Engineer: A tyrosine stands out on the helical face of our target, a DNA replication complex GINS family protein from a Nitrososphaerales archaeon.

The target sequence is MNESILNRIYALMELESRSDKLAKMPKNFYRDVAICMKKILNGANQNEKNIVSNLALEERGMIEKLIDRLIELRMRKASQLNDTENLTPEERYIMEPLSQLDRRRKRVGWAIKSGQPSRLDAIYDELASRLTMVRFLQPAPPIMGIDLRKYGPFEKEDIAIIPSENAKPLIKQNVVSEVWLDECNL

Our starting minibinder, the first lead, is MSEMFEIALESEARELIADAIEHADRLIEIYEQYLDSDDPNAEQYRENIRQLREARDRLEARL

Predicted structure:
């Protein structure tokens, strides 16, 4: 195990516990943990009973738990204190939908309060134009999209891009699953 | 900021520290299992245990 990364983990835990504000993160901290986890997982695949294998098994579980809790704590501080100065790029990625939520709430509220239904019509058009990439978990008959286009029919394991508003109920019903762009490389 | 918010943050911070202590204790237990072997790295394991206990003690002081 790299002694330097272990010391950095403990130093960060100590710093984060001392303040109700976000602690300053070491450069590349989350990336360095991921690199360490990659090495730990490679050790667990060695099929040997020794100290390296025992360390890998224990460290995997504990690091997973610690990282989950660290992210939860830091995101709560960022959200509830409006403290964004010390967010990492990974954390900014996590927080971005919350910023969009607030802006969208204000956009809808303004359209209503200002008596401008045409601004609501623009929002309806945006919803109809949003697309989601899905994998079909079972065959599906043709569907009429909210954009008034036909989609399908589909077979099991088909990948398709369909309106997001049509995808939502299908995901909830387990007819499709959403796929990320990086999952499409086979 | 509300008193309930500050209490919630302190609870989260204490749980984070407790998890870090548990991690250090589990690593110490693993190294200790190999001290009774004729392992040529036993001195390194003792040094690792010492460093882990030092880190653990600093974390415990934050509780």
């Amino acid at each position: 195990m790299n002694e330097s990364i272990l010391n950095r983990i403990y130093a960060l835990m100590e710093l984060e516990s001392r303040s109700d504000k976000l602690a300053k993160m070491p450069k590349n901290f989350y990336r360095d943990v991921a690199i360490c986890m990659k090495k730990i997982l490679n050790g667990a695949n060695q099929n040997e009973k020794n100290i390296v294998s025992n360390l890998a098994l224990e460290e995997r579980g504990m690091i997973e738990k610690l990282i989950d809790r660290l992210i939860e704590l830091r995101m709560r501080k960022a959200s509830q204190l409006n403290d964004t100065e010390n967010l990492t790029p990974e954390e900014r990625y996590i927080m971005e939908p919350l910023s969009q939520l607030d802006r969208r709430r204000k956009r809808v509220g303004w359209a209503i309060k200002s008596g401008q239904p045409s601004r609501l019509d623009a929002i309806y058009d945006e919803l109809a134009s949003r697309l989601t990439m899905v994998r079909f978990l079972q065959p599906a008959p043709p569907i009429m999209g909210i954009d008034l286009r036909k989609y399908g029919p589909f077979e099991k394991e088909d990948i398709a891009i369909i309106p997001s508003e049509n995808a939502k109920p299908l995901i909830k019903q387990n007819v499709v699953s959403e796929v990320w762009l990086d999952e499409c490389n086979l | 900021m509300s008193e309930m918010f500050e209490i919630a943050l302190e609870s989260e911070a204490r749980e984070l520290i407790a998890d870090a202590i548990e991690h250090a204790d589990r690593l110490i237990e693993i190294y200790e299992q190999y001290l009774d072997s004729d392992d040529p790295n036993a001195e390194q394991y003792r040094e690792n245990i010492r460093q882990l206990r030092e880190a653990r003690d600093r974390l415990e002081a934050r509780l």

Analyst: That is the target's Tyr10. The binder's second helix runs past it, from target Arg69 and Lys65 to Ile51. All structures and binding effects here are model predictions, not laboratory measurements.

Engineer: Binder Asp38, in a loop, has no steady target contact. Does Asp38→Gly hurt binding?

Analyst: Yes, predicted binding weakens, and no reliable pose emerges. Glycine may make the loop too flexible. We keep the starting design.

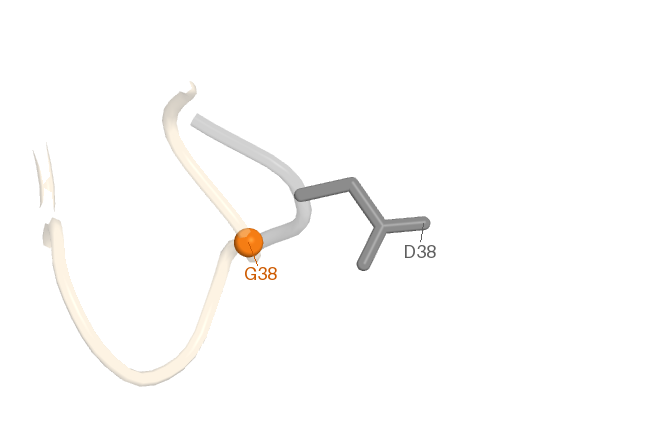
Asp38→Gly overlaid on the earlier pose, with no target residue nearby; close-ups show old side chains gray, new ones orange and target residues blue. The close-ups each come from a single predicted structure, whose polar contacts are dashed; the text follows the consensus of the predictions, so the two can differ.

Engineer: What would you expect from Glu3→Arg in the first helix plus Glu43→Pro in the third? Neither glutamate steadily touches the target.

Analyst: Expect roughly unchanged binding. Neither replacement engages the target, which probably explains it. We take neither.

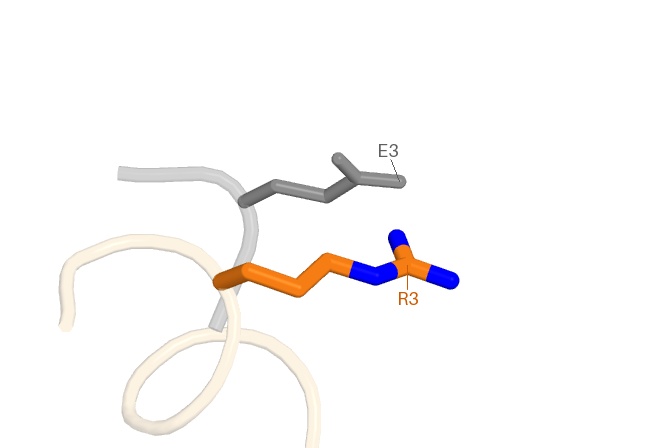
Glu3→Arg, with no target residue close enough to draw.

Engineer: In what direction, if any, would Glu43→Pro alone move binding?

Analyst: The prediction stays put, as does the current lead. Proline often disrupts helices, but seems tolerated at this spot away from the interface.

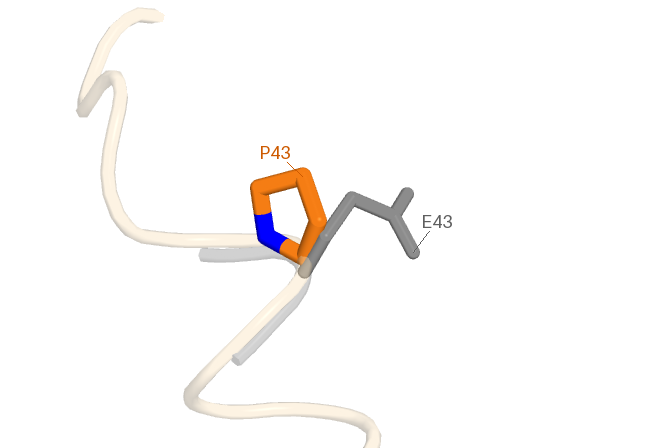
Glu43→Pro, with no target residue in range.

Engineer: Binder Phe5, in the first helix, rests against target Gln80 and Leu81. Does Phe5→Tyr hurt?

Analyst: No, predicted binding is essentially unchanged. Tyrosine keeps Gln80 while binder Leu9 picks up Leu81, though binder Asp19 loses its salt bridge to target Lys65. The hydroxyl apparently adds little, so Phe5 stays.

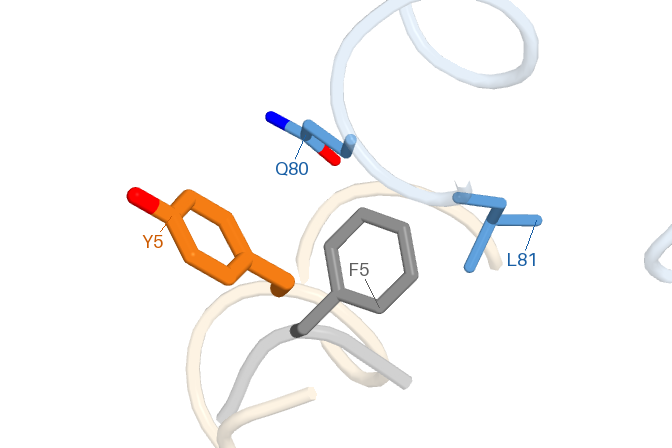
Phe5→Tyr beside target Gln80 and Leu81.

Engineer: Binder Ala20, in the second helix, touches target Tyr10 and Met13. What would you expect from Ala20→Ile?

Analyst: Expect much stronger binding. Isoleucine contacts only Tyr10, but its larger hydrophobic surface probably fits the ring better. Binder His23 also gains a hydrogen bond to target Glu58, and binder Glu12 a salt bridge to target Arg69, while some packing elsewhere is lost. This becomes the current lead.

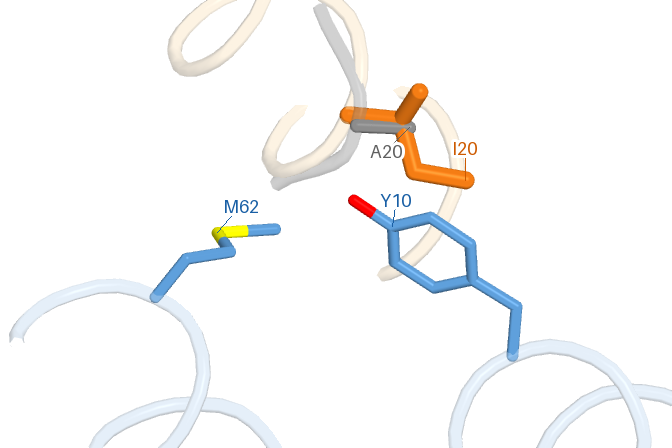
Ala20→Ile near target Tyr10 and Met62, with the old binder overlaid on the new pose.

Engineer: Binder Ala13, in a loop, grazes target Ser17. Binder Tyr34, in the second helix, lies against target Asn50 and Ile51 and hydrogen-bonds to Asn54. Which way would Ala13→Asp with Tyr34→Phe move binding?

Analyst: Upward, the model predicts. Asp13 hydrogen-bonds to Ser17, and Phe34 lies against Lys49, Asn50, Ile51 and Asn54. The pose shifts: binder Met4 and Ile7 reach target Tyr10, while binder Phe5 leaves Lys77 and Gln80, and Glu12 loses its salt bridge. The new fit may explain the gain, but neither mutation can be credited alone. Both join the current lead.

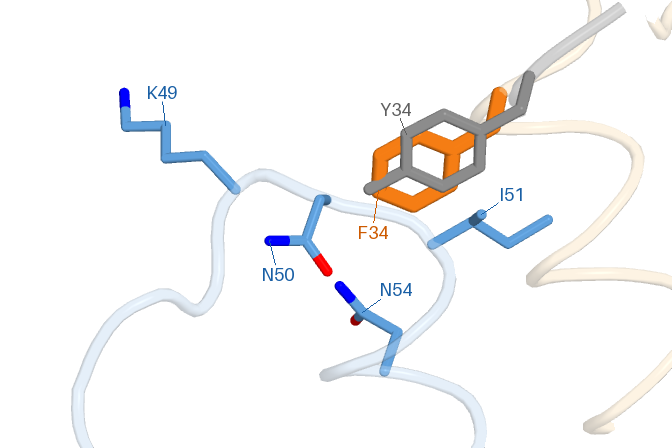
Tyr34→Phe among target Lys49, Asn50, Ile51 and Asn54.

Engineer: Binder Ser11, in a loop, touches target Glu14. Does Ser11→Leu hurt?

Analyst: No, computed binding is about the same. Leucine keeps the Glu14 contact, which may be enough. Binder Asp13 loses its hydrogen bond, suggesting that bond is dispensable. We keep serine.

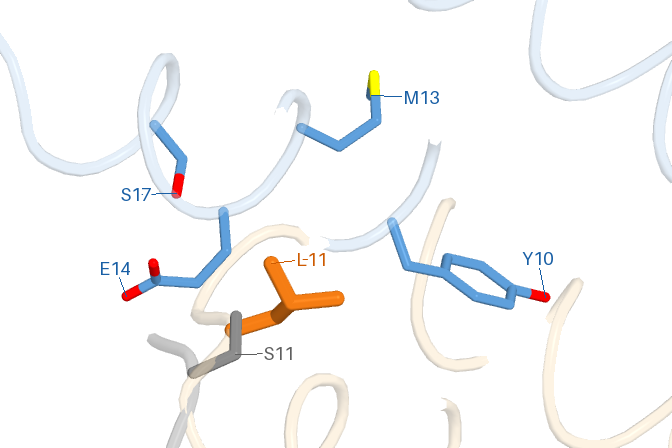
Ser11→Leu near target Tyr10, Met13, Glu14 and Ser17.

Engineer: Binder Ile30, in the second helix, nestles among target Ile51, Asn54, Leu55 and Glu58. What would you expect from Ile30→Gly?

Analyst: Expect far weaker binding. Glycine only brushes Ile51 and Asn54, and the pose shifts. It likely leaves a hydrophobic gap and loosens the helix. Ile30 stays.

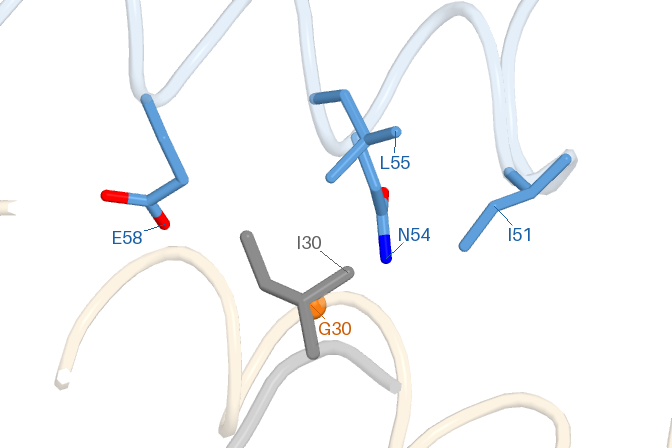
Ile30→Gly facing target Ile51, Asn54, Leu55 and Glu58.

Engineer: Binder Met4, in the first helix, touches target Leu6, Asn7 and Tyr10, while Phe34 covers the stretch around target Ile51. Where would Met4→Ile with Phe34→Met move binding?

Analyst: Sharply downward in the prediction. Ile4 keeps Tyr10 and has a backbone hydrogen bond with Asn7, but loses Leu6. Met34 retains only Ile51. Losing the ring's broad surface is a plausible cause, though the mutations aren't separated. We take neither.

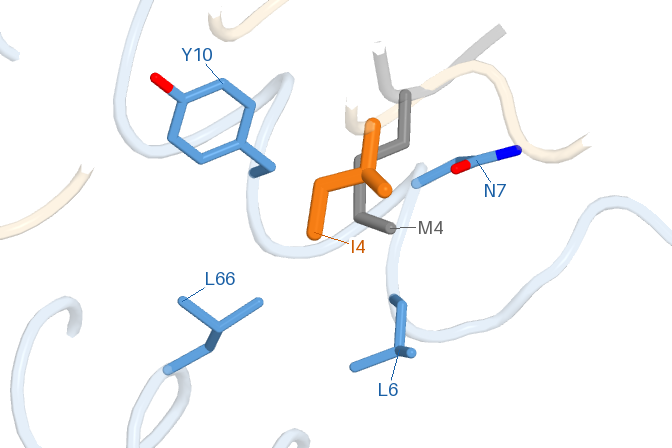
Met4→Ile near target Leu6, Asn7, Tyr10 and Leu66.

Engineer: Binder Tyr45 reaches from the third helix to target Ile51. Does Tyr45→Leu hurt?

Analyst: Yes, predicted binding falls steeply, with no dependable pose. Leucine may be too short to reach Ile51, or to brace the binder's own helices. Tyr45 stays.

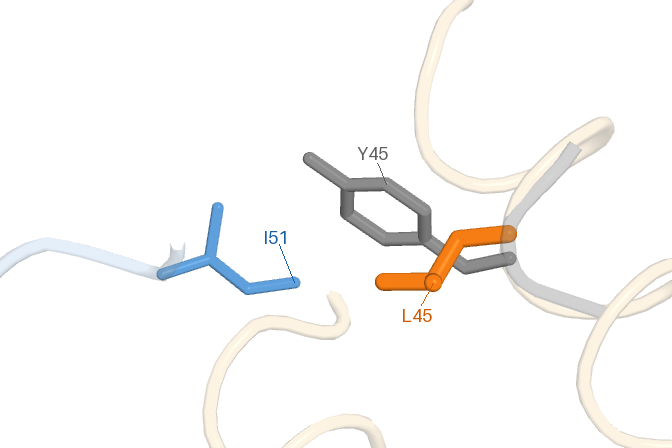
Tyr45→Leu near target Ile51, overlaid on the earlier pose.

Engineer: Back to binder Phe34, against target Lys49, Asn50, Ile51 and Asn54. What would you expect from Phe34→Leu alone?

Analyst: Expect much weaker binding, and the model cannot place the binder with confidence. Leucine is hydrophobic too, so the ring's size and flat shape probably matter. That would also fit the tyrosine and methionine variants. Phe34 stays.

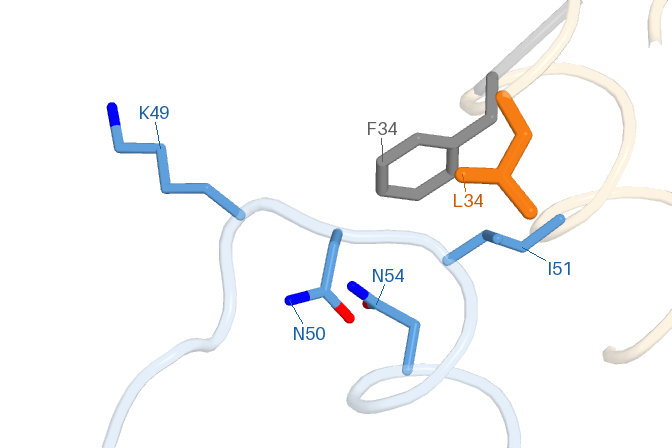
Phe34→Leu overlaid on the earlier pose, beside target Lys49, Asn50, Ile51 and Asn54.

Engineer: Binder Ala8, in the first helix, touches target Tyr10. Binder Asp19, in the second, forms salt bridges with target Lys65 and Arg69. Which way would Ala8→Gly with Asp19→Lys move binding?

Analyst: Far downward, by prediction, with no trustworthy pose. Lysine would face like charges, and glycine could weaken the helix beside Tyr10. Either or both could be responsible, and neither is kept.

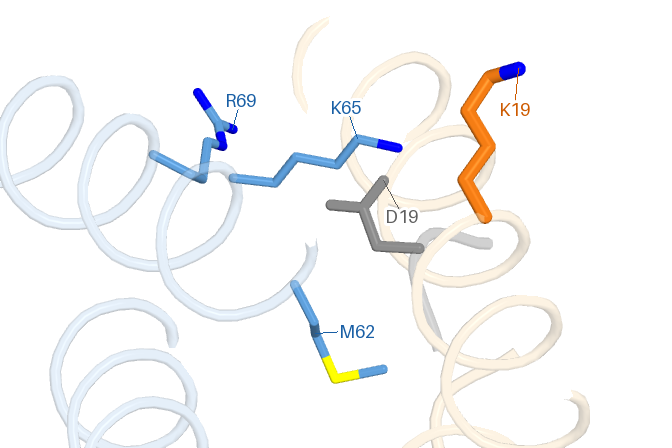
Asp19→Lys near target Met62, Lys65 and Arg69.

Engineer: The binder's Gln51, in the third helix, makes no lasting target contact. Does Gln51→Glu hurt?

Analyst: No, it is predicted to help. Glutamate stays clear of the target too, but binder Glu3 gains target Asn7, and binder Leu16 gains Glu14 and a backbone hydrogen bond with Tyr10. The contacts don't explain how this distant mutation acts. It joins the current lead.

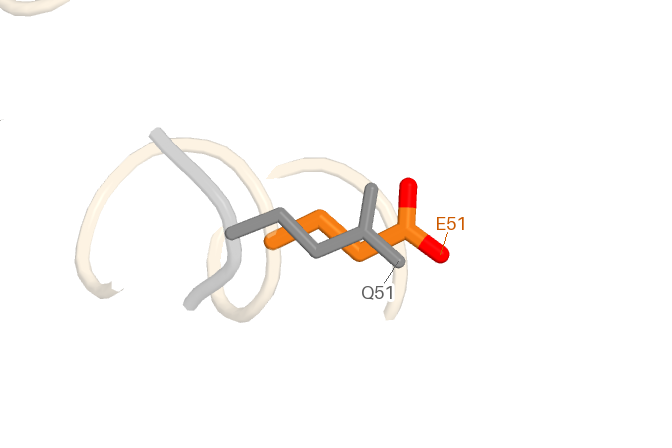
Gln51→Glu, with no target residue close enough to show.

Engineer: Binder Ser11 still touches target Glu14. What would you expect from Ser11→Ala?

Analyst: Expect weaker binding. Alanine only skims Tyr10 and Glu14, and binder Glu3 and Met4 lose their packing with target Asn7. Serine and leucine both reach Glu14, so alanine may simply be too small. Ser11 stays.

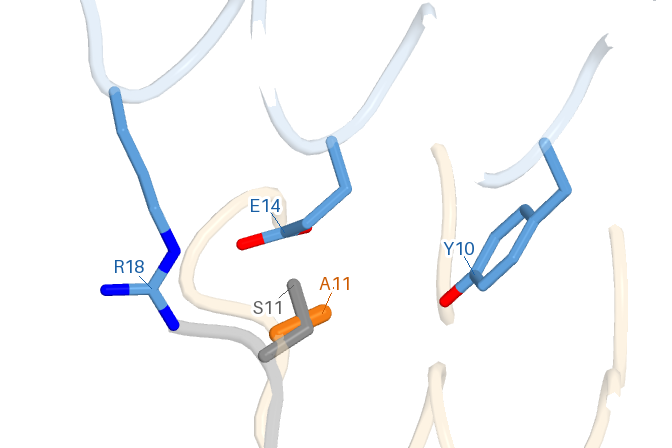
Ser11→Ala near target Tyr10, Glu14 and Arg18.

Engineer: Binder Glu3 now touches target Asn7. In what direction would Glu3→Leu move binding?

Analyst: In neither, according to the model. Leucine makes the same contact, so charge seems unimportant here. The current lead stands.

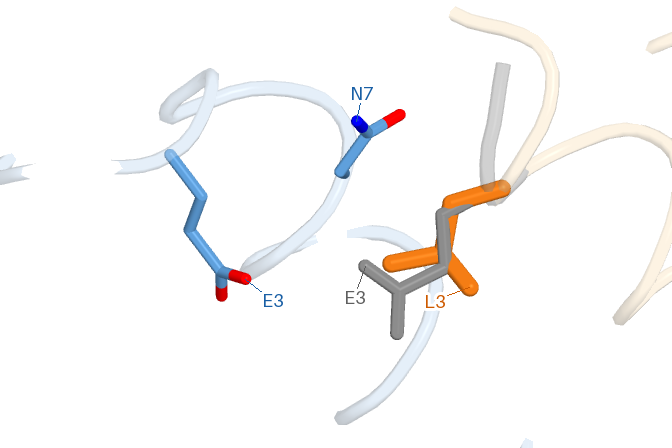
Binder Glu3→Leu near the target's Glu3 and Asn7.

Engineer: Binder Glu15, in the second helix, only brushes target Arg69. Does Glu15→Gln hurt?

Analyst: No, predicted binding hardly changes. Glutamine settles against Arg69, and the glutamate had no salt bridge to lose in the current lead, which may be why. We keep Glu15.

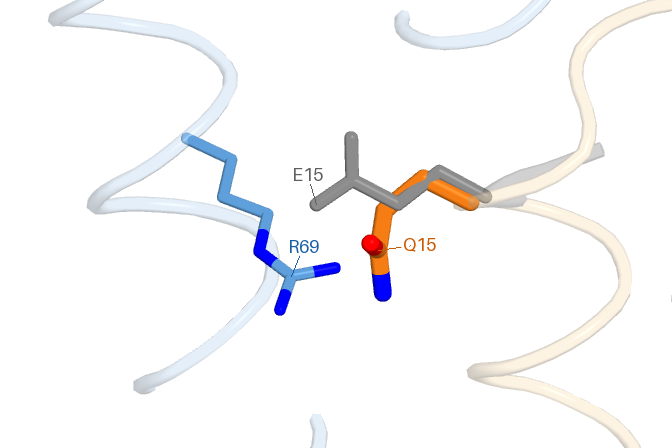
Glu15→Gln beside target Arg69.

Engineer: Binder Met4 touches target Leu6, Asn7 and Tyr10, with a backbone hydrogen bond to Asn7. What would you expect from Met4→Trp?

Analyst: Expect similar binding. Tryptophan keeps only Tyr10, but its broad ring may make up for the lost contacts. Met4 stays.

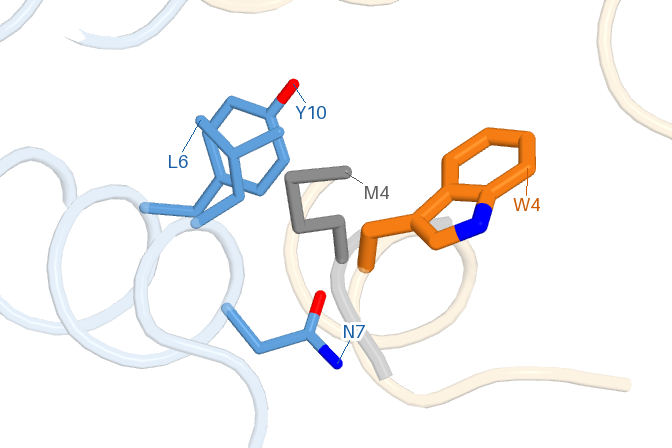
Met4→Trp near target Leu6, Asn7 and Tyr10.

Engineer: Binder Ser2, just before the first helix, grazes target Asn7. Which way would Ser2→Asp move binding?

Analyst: The prediction holds level. Aspartate makes no steady contact, and serine's was probably too slight to matter. We keep serine.

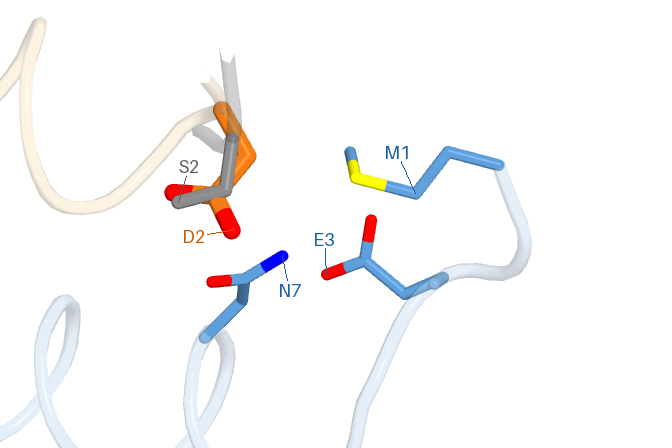
Ser2→Asp near target Met1, Glu3 and Asn7.

Engineer: Which design comes out best overall?

Analyst: The one carrying Ala13→Asp, Ala20→Ile, Tyr34→Phe and Gln51→Glu. It is predicted to bind far better than the start, with a confidently modelled interface.

Its sequence is MSEMFEIALESEDRELIADIIEHADRLIEIYEQFLDSDDPNAEQYRENIRELREARDRLEARL

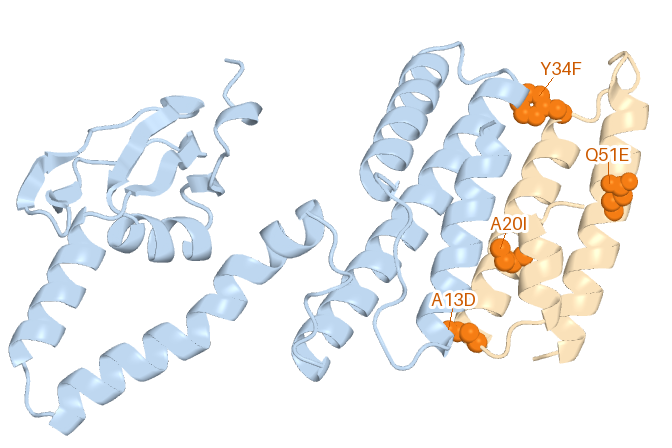
The final complex, with the target pale blue, the binder pale orange and side chains that differ from the start as orange spheres.

Engineer: So what does this target want from a binder?

Analyst: The predictions favor hydrophobic cover in two places. Target Tyr10 is surrounded by binder Met4, Ile7, Ala8, Leu16 and Ile20, with isoleucine much preferred to alanine at position 20. Around target Ile51 and Leu55, they favor a substantial hydrophobic side chain at binder position 30 and aromatic rings at 34 and 45, alongside Tyr31.

Between these patches, the favored design matches charges: binder Asp19 and Glu22 face target Lys65, Asp19 also reaches Arg69, and binder Arg26 pairs with target Glu58. Those pairs are not tested singly. Binder position 11 seems to need a side chain that reaches target Glu14, and glutamate is favored at binder position 51 for unclear reasons. Positions 2, 3, 15 and 43 tolerate the mutations tried.

The predictions argue against leucine in place of the rings at 34 and 45, glycine at 30 or 38, alanine at 11 and, less certainly, a positive charge facing target Lys65 and Arg69.